Q: The target is the venom peptide HsVx1 isoform X2 from Monomorium pharaonis, or possibly one domain of it: MKSYVYAILFLVYGLAHFATQVQGNCQWGEQIISVGSYNLLSCKLLTCHLGGITTVKECPSLTCSTDEVFVGYTNNAGSEFPDCCPQALCRKRN

The starting antibody Fv, numbered sequentially along each chain, is: VH: QVQLPESGPRLVKPSETLSLTCSVSGESISNNLYAWTWIRQHPGKGLEWIGNIFNNGITYYSPSLKTRLTISIDTSKNQFYLRLNSATAADTAVYYCARVRVLILGPGRYATLMDVWGQGTTVTVSS VL: DIVMTQSPLSLPVTPGEPASISCRSSQSLLDDDGDNYLDWYLQKPGQSPQLLIYLASKRASGVPDRFSGSGSGTYFTLKISRVEAEDVGVYYCMQDDVADPTFGQGTKVEIK

Predicted starting complex, target first:
Amino acid sequence: MKSYVYAILFLVYGLAHFATQVQGNCQWGEQIISVGSYNLLSCKLLTCHLGGITTVKECPSLTCSTDEVFVGYTNNAGSEFPDCCPQALCRKRN
Amino acid sequence: QVQLPESGPRLVKPSETLSLTCSVSGESISNNLYAWTWIRQHPGKGLEWIGNIFNNGITYYSPSLKTRLTISIDTSKNQFYLRLNSATAADTAVYYCARVRVLILGPGRYATLMDVWGQGTTVTVSS
Amino acid sequence: DIVMTQSPLSLPVTPGEPASISCRSSQSLLDDDGDNYLDWYLQKPGQSPQLLIYLASKRASGVPDRFSGSGSGTYFTLKISRVEAEDVGVYYCMQDDVADPTFGQGTKVEIK
Repeated sequence: MKSYVYAILFLVYGLAHFATQVQGNCQWGEQIISVGSYNLLSCKLLTCHLGGITTVKECPSLTCSTDEVFVGYTNNAGSEFPDCCPQALCRKRN
Repeated sequence: QVQLPESGPRLVKPSETLSLTCSVSGESISNNLYAWTWIRQHPGKGLEWIGNIFNNGITYYSPSLKTRLTISIDTSKNQFYLRLNSATAADTAVYYCARVRVLILGPGRYATLMDVWGQGTTVTVSS
Repeated sequence: DIVMTQSPLSLPVTPGEPASISCRSSQSLLDDDGDNYLDWYLQKPGQSPQLLIYLASKRASGVPDRFSGSGSGTYFTLKISRVEAEDVGVYYCMQDDVADPTFGQGTKVEIK
């Protein structure tokens, strides 16, 4: 008799817990955001995954070839990730 | 709690570079929730936005100033900086730094709130 | 550039009475999802500006409920239901744009 009650309570608790785990909202500071990808103004890609987990992709580090020197980088602000990522401007050593 | 004191020379000679530092306390400048901004206020006039910087060095500059303007950040010192080349008397103003809170409204949609301001520092450009 | 025009530029008030400030933008600030990118700031005498209202109608943390914002598109209003002595200062509207935010000229509110 009591095992039936515990099985029902466990099933209800498990379904409620599963529903909250599948609910794809993420915490971002004081905000709650939905599952999806967000192009941050800093040229980073924020992704809210199912289960409330966030990831942030960043632009690759800037490098020049070993026979070059770094003289600057492009400013592609306003484009979507990864096209907004700066690219190294390099010149050959004299 | 969060404080953003501005510092730097109060008198700048014409043609020289105006340089200011904003020291951030009570908040990490590396926090992805925020951007950092410079605003100025000319004598007897309203507010003028100068530019923003993010923790990875991405910048947005006022179109009217961008040819003379550099904003930079040093996350290890929890500071960001303003450099304005070739100063003229028209650059005389009170300069503020501020924290920008970026709210996500949806894909590609953002609100940018200047929610904490420094106390301001007066810079005079005069010979 | 989006030009922001405030009215009036000077507003003498009596404590306890309502006050209203308008702001017009040269372009619509309303997006396809119904958000208006218009903020209000207050600069009290001798102080730095402080955020009052964002997204046209939302009060910032710690802002008294006697302040309210309304409007849409190109016309916006800030209202103070009962002016207090501490409400004096210059009020600025601002269009909210990460790449080129622009401020109105300011409305100076002072006790009559």

A: All structures and binding changes here are computed predictions, not measurements.

Q: In CDR-H1, heavy-chain Asn32 rests against target Trp28 and hydrogen-bonds to target Lys44. In CDR-H2, Asn56 bonds to the target's Ser42 backbone and lies against Lys44. Say we make Asn32→Lys and Asn56→Val. Gain, loss, or no real change in predicted binding?

A: A large loss, with no reliable pose. Lysine may repel target Lys44, and valine's side chain cannot hydrogen-bond, but either could be responsible.

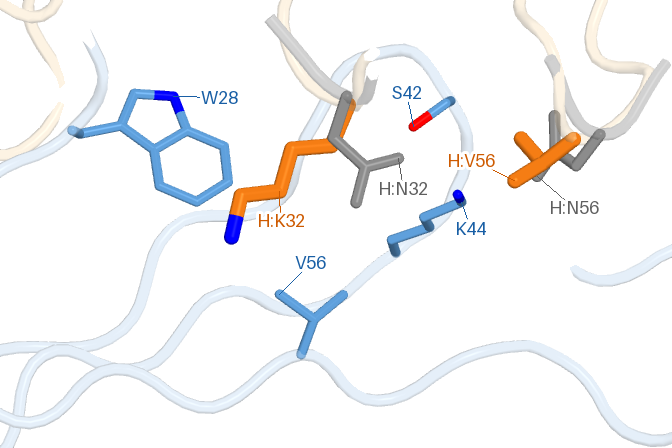
Heavy-chain Asn32→Lys and Asn56→Val overlaid on the starting pose, with old side chains gray, new ones orange, and target Trp28, Ser42 and Lys44 blue. The close-ups each come from a single predicted structure, whose polar contacts are dashed; the text follows the consensus of the predictions, so the two can differ.

Q: Heavy-chain Tyr60 hydrogen-bonds to the target's Leu41 backbone and touches target Ala77. Does Tyr60→Ile, together with Asn56→Gln beside target Ser42, favour or disfavour binding?

A: It strongly disfavours predicted binding, and the docking becomes uncertain. Both backbone bonds are plausibly at risk, since isoleucine has no hydroxyl and glutamine may overreach.

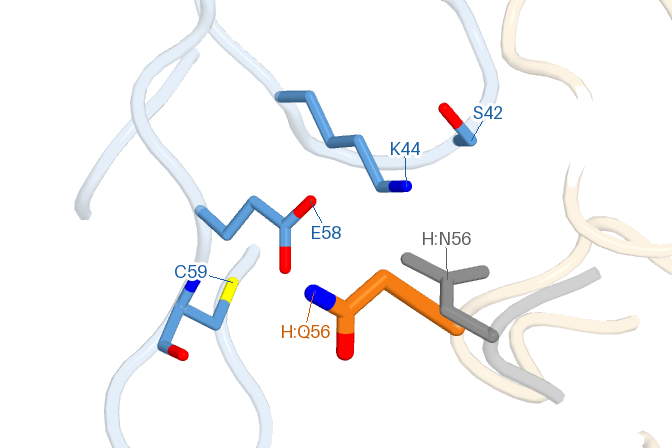
Heavy-chain Asn56→Gln near target Ser42, Lys44 and Glu58.

Q: Heavy-chain Ile58 sits against target Ser42. Does Ile58→Lys, with Tyr60→Leu at the target Leu41 contact, push affinity up or down?

A: Down, by prediction. Lys58 keeps the Ser42 contact and bonds to the Leu41 backbone, but Leu60 has no lasting hold on the target. The new bond may not make up for the missing tyrosine.

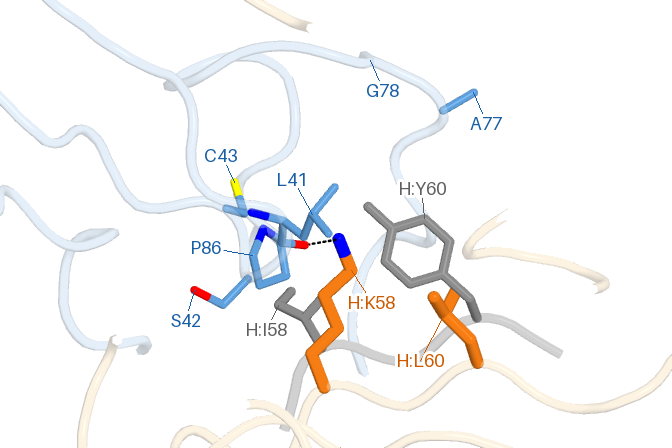
Heavy-chain Ile58→Lys and Tyr60→Leu near target Leu41, Ser42 and Ala77.

Q: Tighter or looser after heavy-chain Asn56→Arg alone, beside target Ser42 and Lys44?

A: Much looser in the prediction, with no dependable placement. A long, positive side chain probably suits neither the short backbone bond nor the neighbouring lysine.

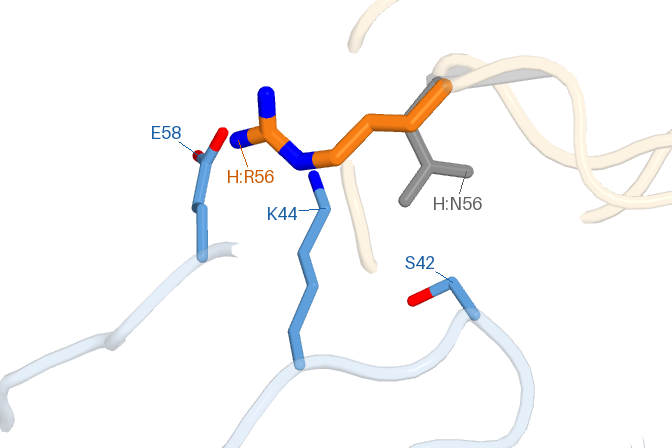
Heavy-chain Asn56→Arg overlaid on the starting pose, near target Ser42, Lys44 and Glu58.

Q: Heavy-chain Phe54 covers target Leu41 and Ser42, while Val102 in CDR-H3 grazes target Gln31 and Leu41. How does a candidate with Phe54→Leu and Val102→Asn rank against the current lead, still the starting design?

A: Far below it in predicted binding, and without a trustworthy pose. Losing a ring and adding polarity could each weaken the packing around Leu41.

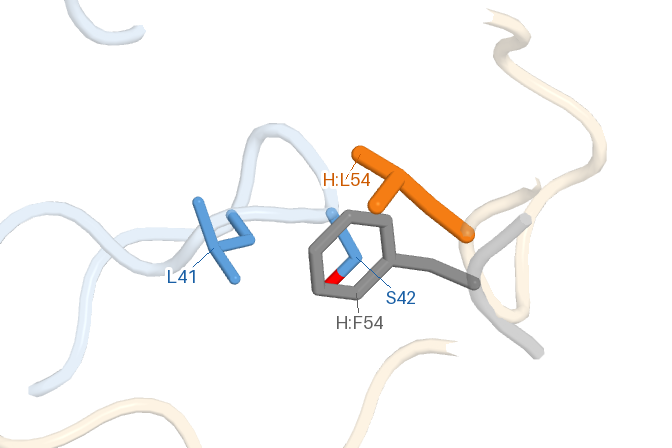
Heavy-chain Phe54→Leu near target Leu41 and Ser42.

Q: Heavy-chain Leu33 contacts target Trp28 and Gly29. Heavy-chain Ile104 nestles among target Trp28, Ile33 and Tyr38, its backbone bonding to Gln31. Say we make Leu33→Ser and Ile104→Ser. Gain, loss, or no real change?

A: A large predicted loss, leaving the complex ill defined. Two small, polar serines probably leave this hydrophobic patch poorly covered.

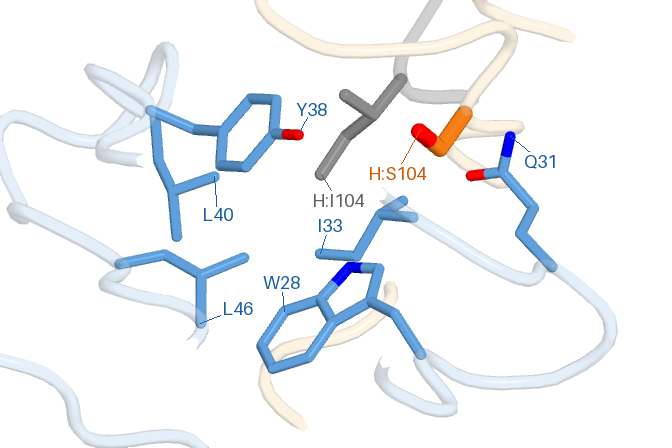
Heavy-chain Ile104→Ser overlaid on the starting pose, near target Trp28, Ile33 and Tyr38.

Q: Heavy-chain Asn55 hydrogen-bonds to target Lys44. Does Asn55→Leu favour or disfavour binding?

A: It sharply disfavours modelled binding, and no convincing pose emerges. Leucine is similar in size but offers the lysine no acceptor, which suggests that polarity matters here.

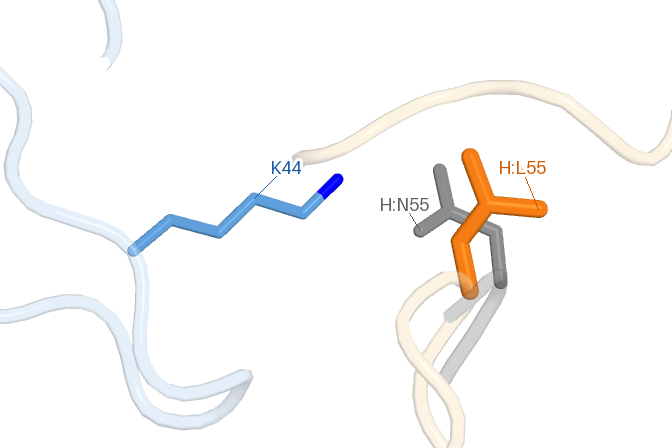
Heavy-chain Asn55→Leu overlaid on the starting pose, near target Lys44.

Q: Does heavy-chain Leu33→Tyr, against target Trp28 and Gly29, push affinity up or down?

A: Up, as computed, making this the current lead. Tyr33 touches the same two residues, perhaps covering the tryptophan better with its flat ring. Elsewhere, heavy-chain Ile58 gains contact with target Pro86, and heavy-chain Tyr110 with target Leu40.

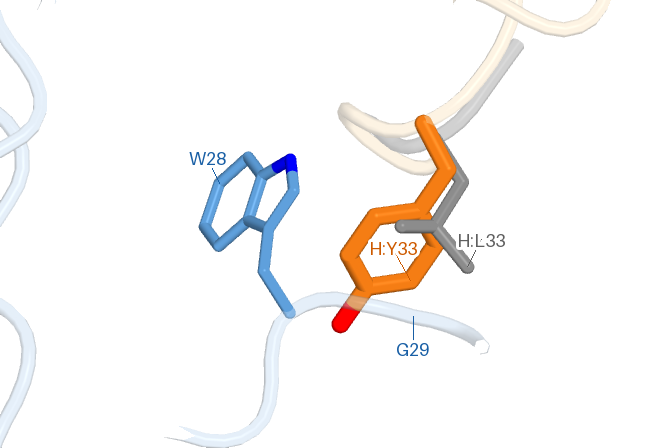
Heavy-chain Leu33→Tyr near target Trp28 and Gly29.

Q: Heavy-chain Gly106 only brushes target Tyr38. Tighter or looser after Gly106→Glu plus Asn55→Trp at the target Lys44 contact?

A: Predicted to be far looser, with the binding mode unresolved. Tryptophan cannot replace asparagine's acceptor, and glutamate may restrict a loop that needs glycine's flexibility.

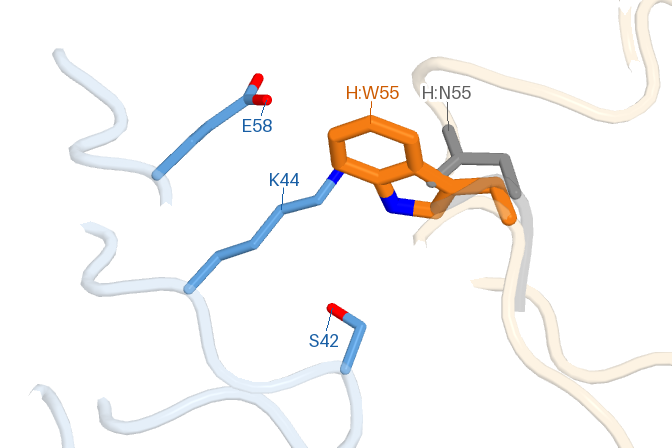
Heavy-chain Asn55→Trp overlaid on the lead's pose, near target Ser42, Lys44 and Glu58.

Q: How does heavy-chain Ile104→Met, among target Trp28, Ile33 and Tyr38, rank against the current lead?

A: Below it in predicted binding. Met104 keeps the old contacts and also reaches target Leu40 and Leu46. However, heavy-chain Pro107 loses target Tyr38 and heavy-chain Tyr110 loses Leu40, so the longer reach may unsettle the loop.

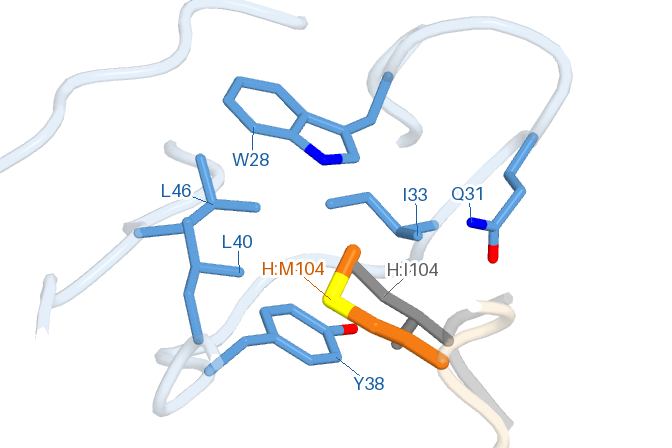
Heavy-chain Ile104→Met near target Trp28, Ile33, Tyr38, Leu40 and Leu46.

Q: Heavy-chain Ile58 now touches target Ser42, Cys43 and Pro86, and Asn55 still bonds to target Lys44. Say we make Asn55→Asp and Ile58→Tyr. Gain, loss, or no real change?

A: A predicted gain, and both join the current lead. Asp55 forms a salt bridge with Lys44. Tyr58 keeps the old contacts, adds target Asn75 and Ala77, and hydrogen-bonds to the target's Cys84 backbone. Charge pairing and wider coverage could both help, though their shares are unknown.

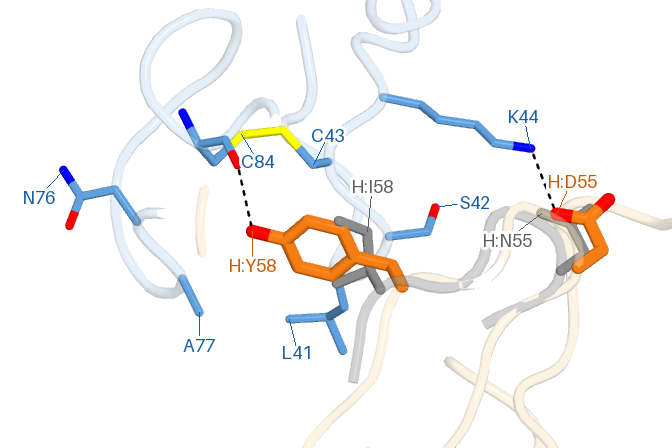
Heavy-chain Asn55→Asp and Ile58→Tyr near target Ser42, Lys44, Ala77 and Cys84.

Q: Heavy-chain Thr112 scarcely meets target Leu41. Does Thr112→Asn, with Ile104→Met in the target's Trp28 patch, favour or disfavour binding?

A: It favours predicted binding, and both are carried forward. Met104 has the same partners as isoleucine, and Asn112 stays peripheral. Heavy-chain Asn32 switches its hydrogen bond from target Lys44 to Trp28 and touches Leu40, while heavy-chain Val102 shifts from target Leu41 to Trp28. The contacts do not explain why methionine fares differently now; Asn112 or the changed lead could be responsible.

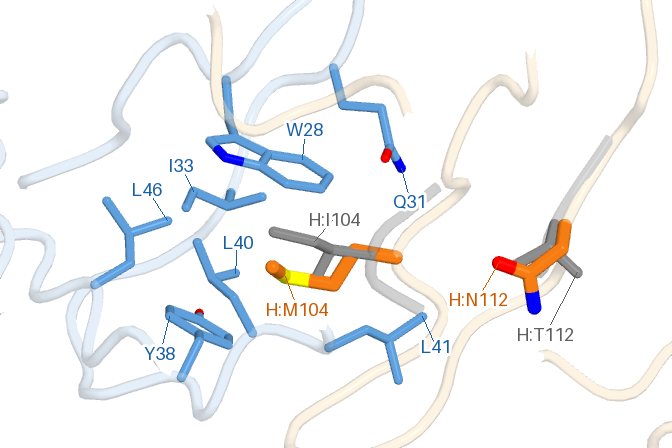
Heavy-chain Ile104→Met and Thr112→Asn near target Trp28, Ile33, Tyr38 and Leu41.

Q: Heavy-chain Tyr33 covers target Trp28 and Gly29, and Phe54 covers target Leu41 and Ser42. Do Tyr33→Met and Phe54→Tyr push affinity up or down?

A: Down, in the prediction. Both keep their partners, but heavy-chain Asn32 bonds to target Lys44 again instead of Trp28, and heavy-chain Val102 leaves Trp28. The lost ring at 33 or the added hydroxyl at 54 might be the cause.

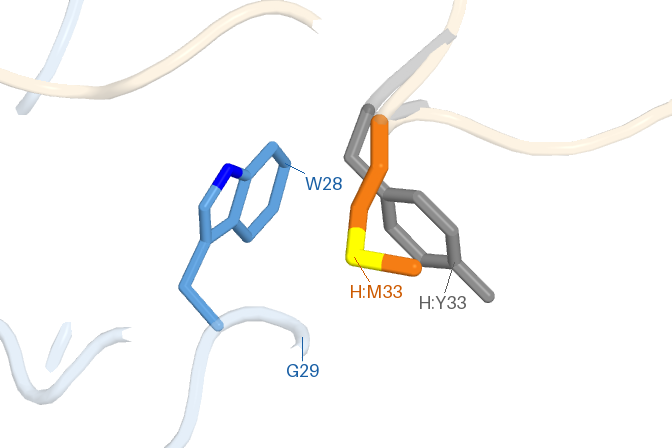
Heavy-chain Tyr33→Met near target Trp28 and Gly29.

Q: Heavy-chain Arg101 makes a salt bridge with target Glu30. Tighter or looser after Arg101→His?

A: Looser, as modelled. His101 hardly reaches Glu30, and the recent shifts of heavy-chain Asn32 and Val102 toward target Trp28 are undone. Histidine is probably too short and too rarely charged to hold the bridge.

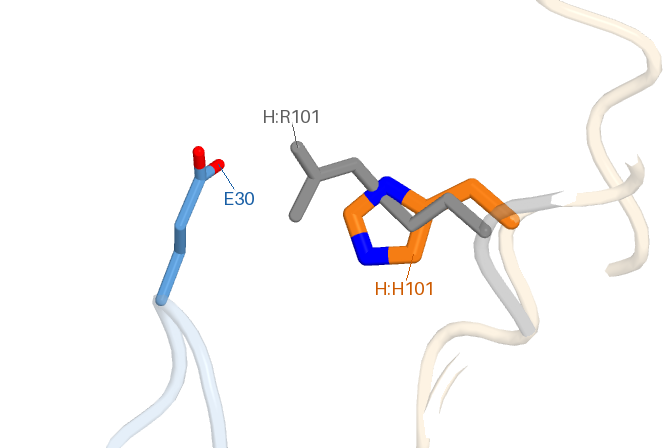
Heavy-chain Arg101→His near target Glu30.

Q: Heavy-chain Leu103 leans on target Gln31. How does Leu103→Pro rank against the current lead?

A: Far below it in computed binding. Pro103 keeps only a faint contact with Gln31, while heavy-chain Val102 and Pro107 lose target Trp28 and Tyr38, respectively. Proline's rigid backbone may distort CDR-H3.

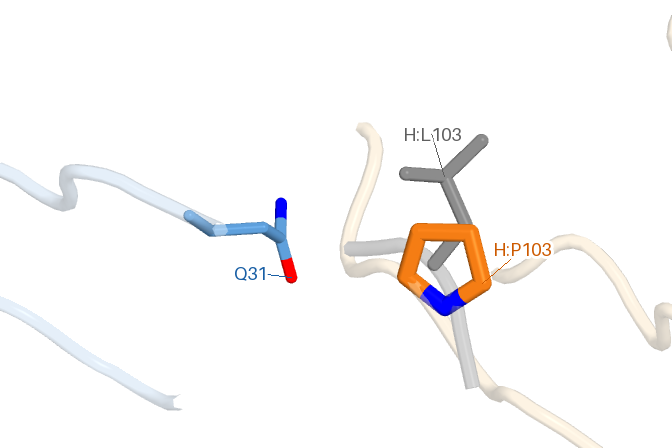
Heavy-chain Leu103→Pro near target Gln31.

Q: Which design is best overall?

A: The one carrying the heavy-chain substitutions Leu33→Tyr, Asn55→Asp, Ile58→Tyr, Ile104→Met and Thr112→Asn. It has a confidently modelled interface and is predicted to bind far better than the start: VH: QVQLPESGPRLVKPSETLSLTCSVSGESISNNYYAWTWIRQHPGKGLEWIGNIFDNGYTYYSPSLKTRLTISIDTSKNQFYLRLNSATAADTAVYYCARVRVLMLGPGRYANLMDVWGQGTTVTVSS VL: DIVMTQSPLSLPVTPGEPASISCRSSQSLLDDDGDNYLDWYLQKPGQSPQLLIYLASKRASGVPDRFSGSGSGTYFTLKISRVEAEDVGVYYCMQDDVADPTFGQGTKVEIK

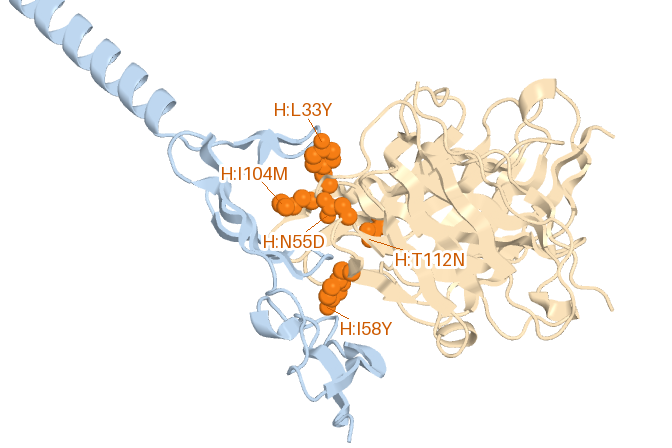
The final complex, with the target pale blue, the binder pale orange and the substituted side chains as orange spheres.

Q: What does this target want from a binder?

A: The predictions favour hydrophobic cover around target Trp28, with tyrosine at heavy-chain 33 and isoleucine or methionine at 104, depending on context. Heavy-chain Leu103 and Arg101 suit nearby target Gln31 and Glu30.

Along target Leu41 to Lys44, they favour heavy-chain Phe54, an acceptor or negative charge at 55, Asn56, and tyrosines at 58 and 60 that bond to the target's backbone. Heavy-chain Tyr110 and light-chain Val98 also cover Leu41, though neither is varied. Several of these preferences rest only on paired substitutions.

The clearest things to avoid on the heavy chain are leucine at 55, arginine at 56, histidine at 101 and proline at 103, each of which lowers predicted binding on its own.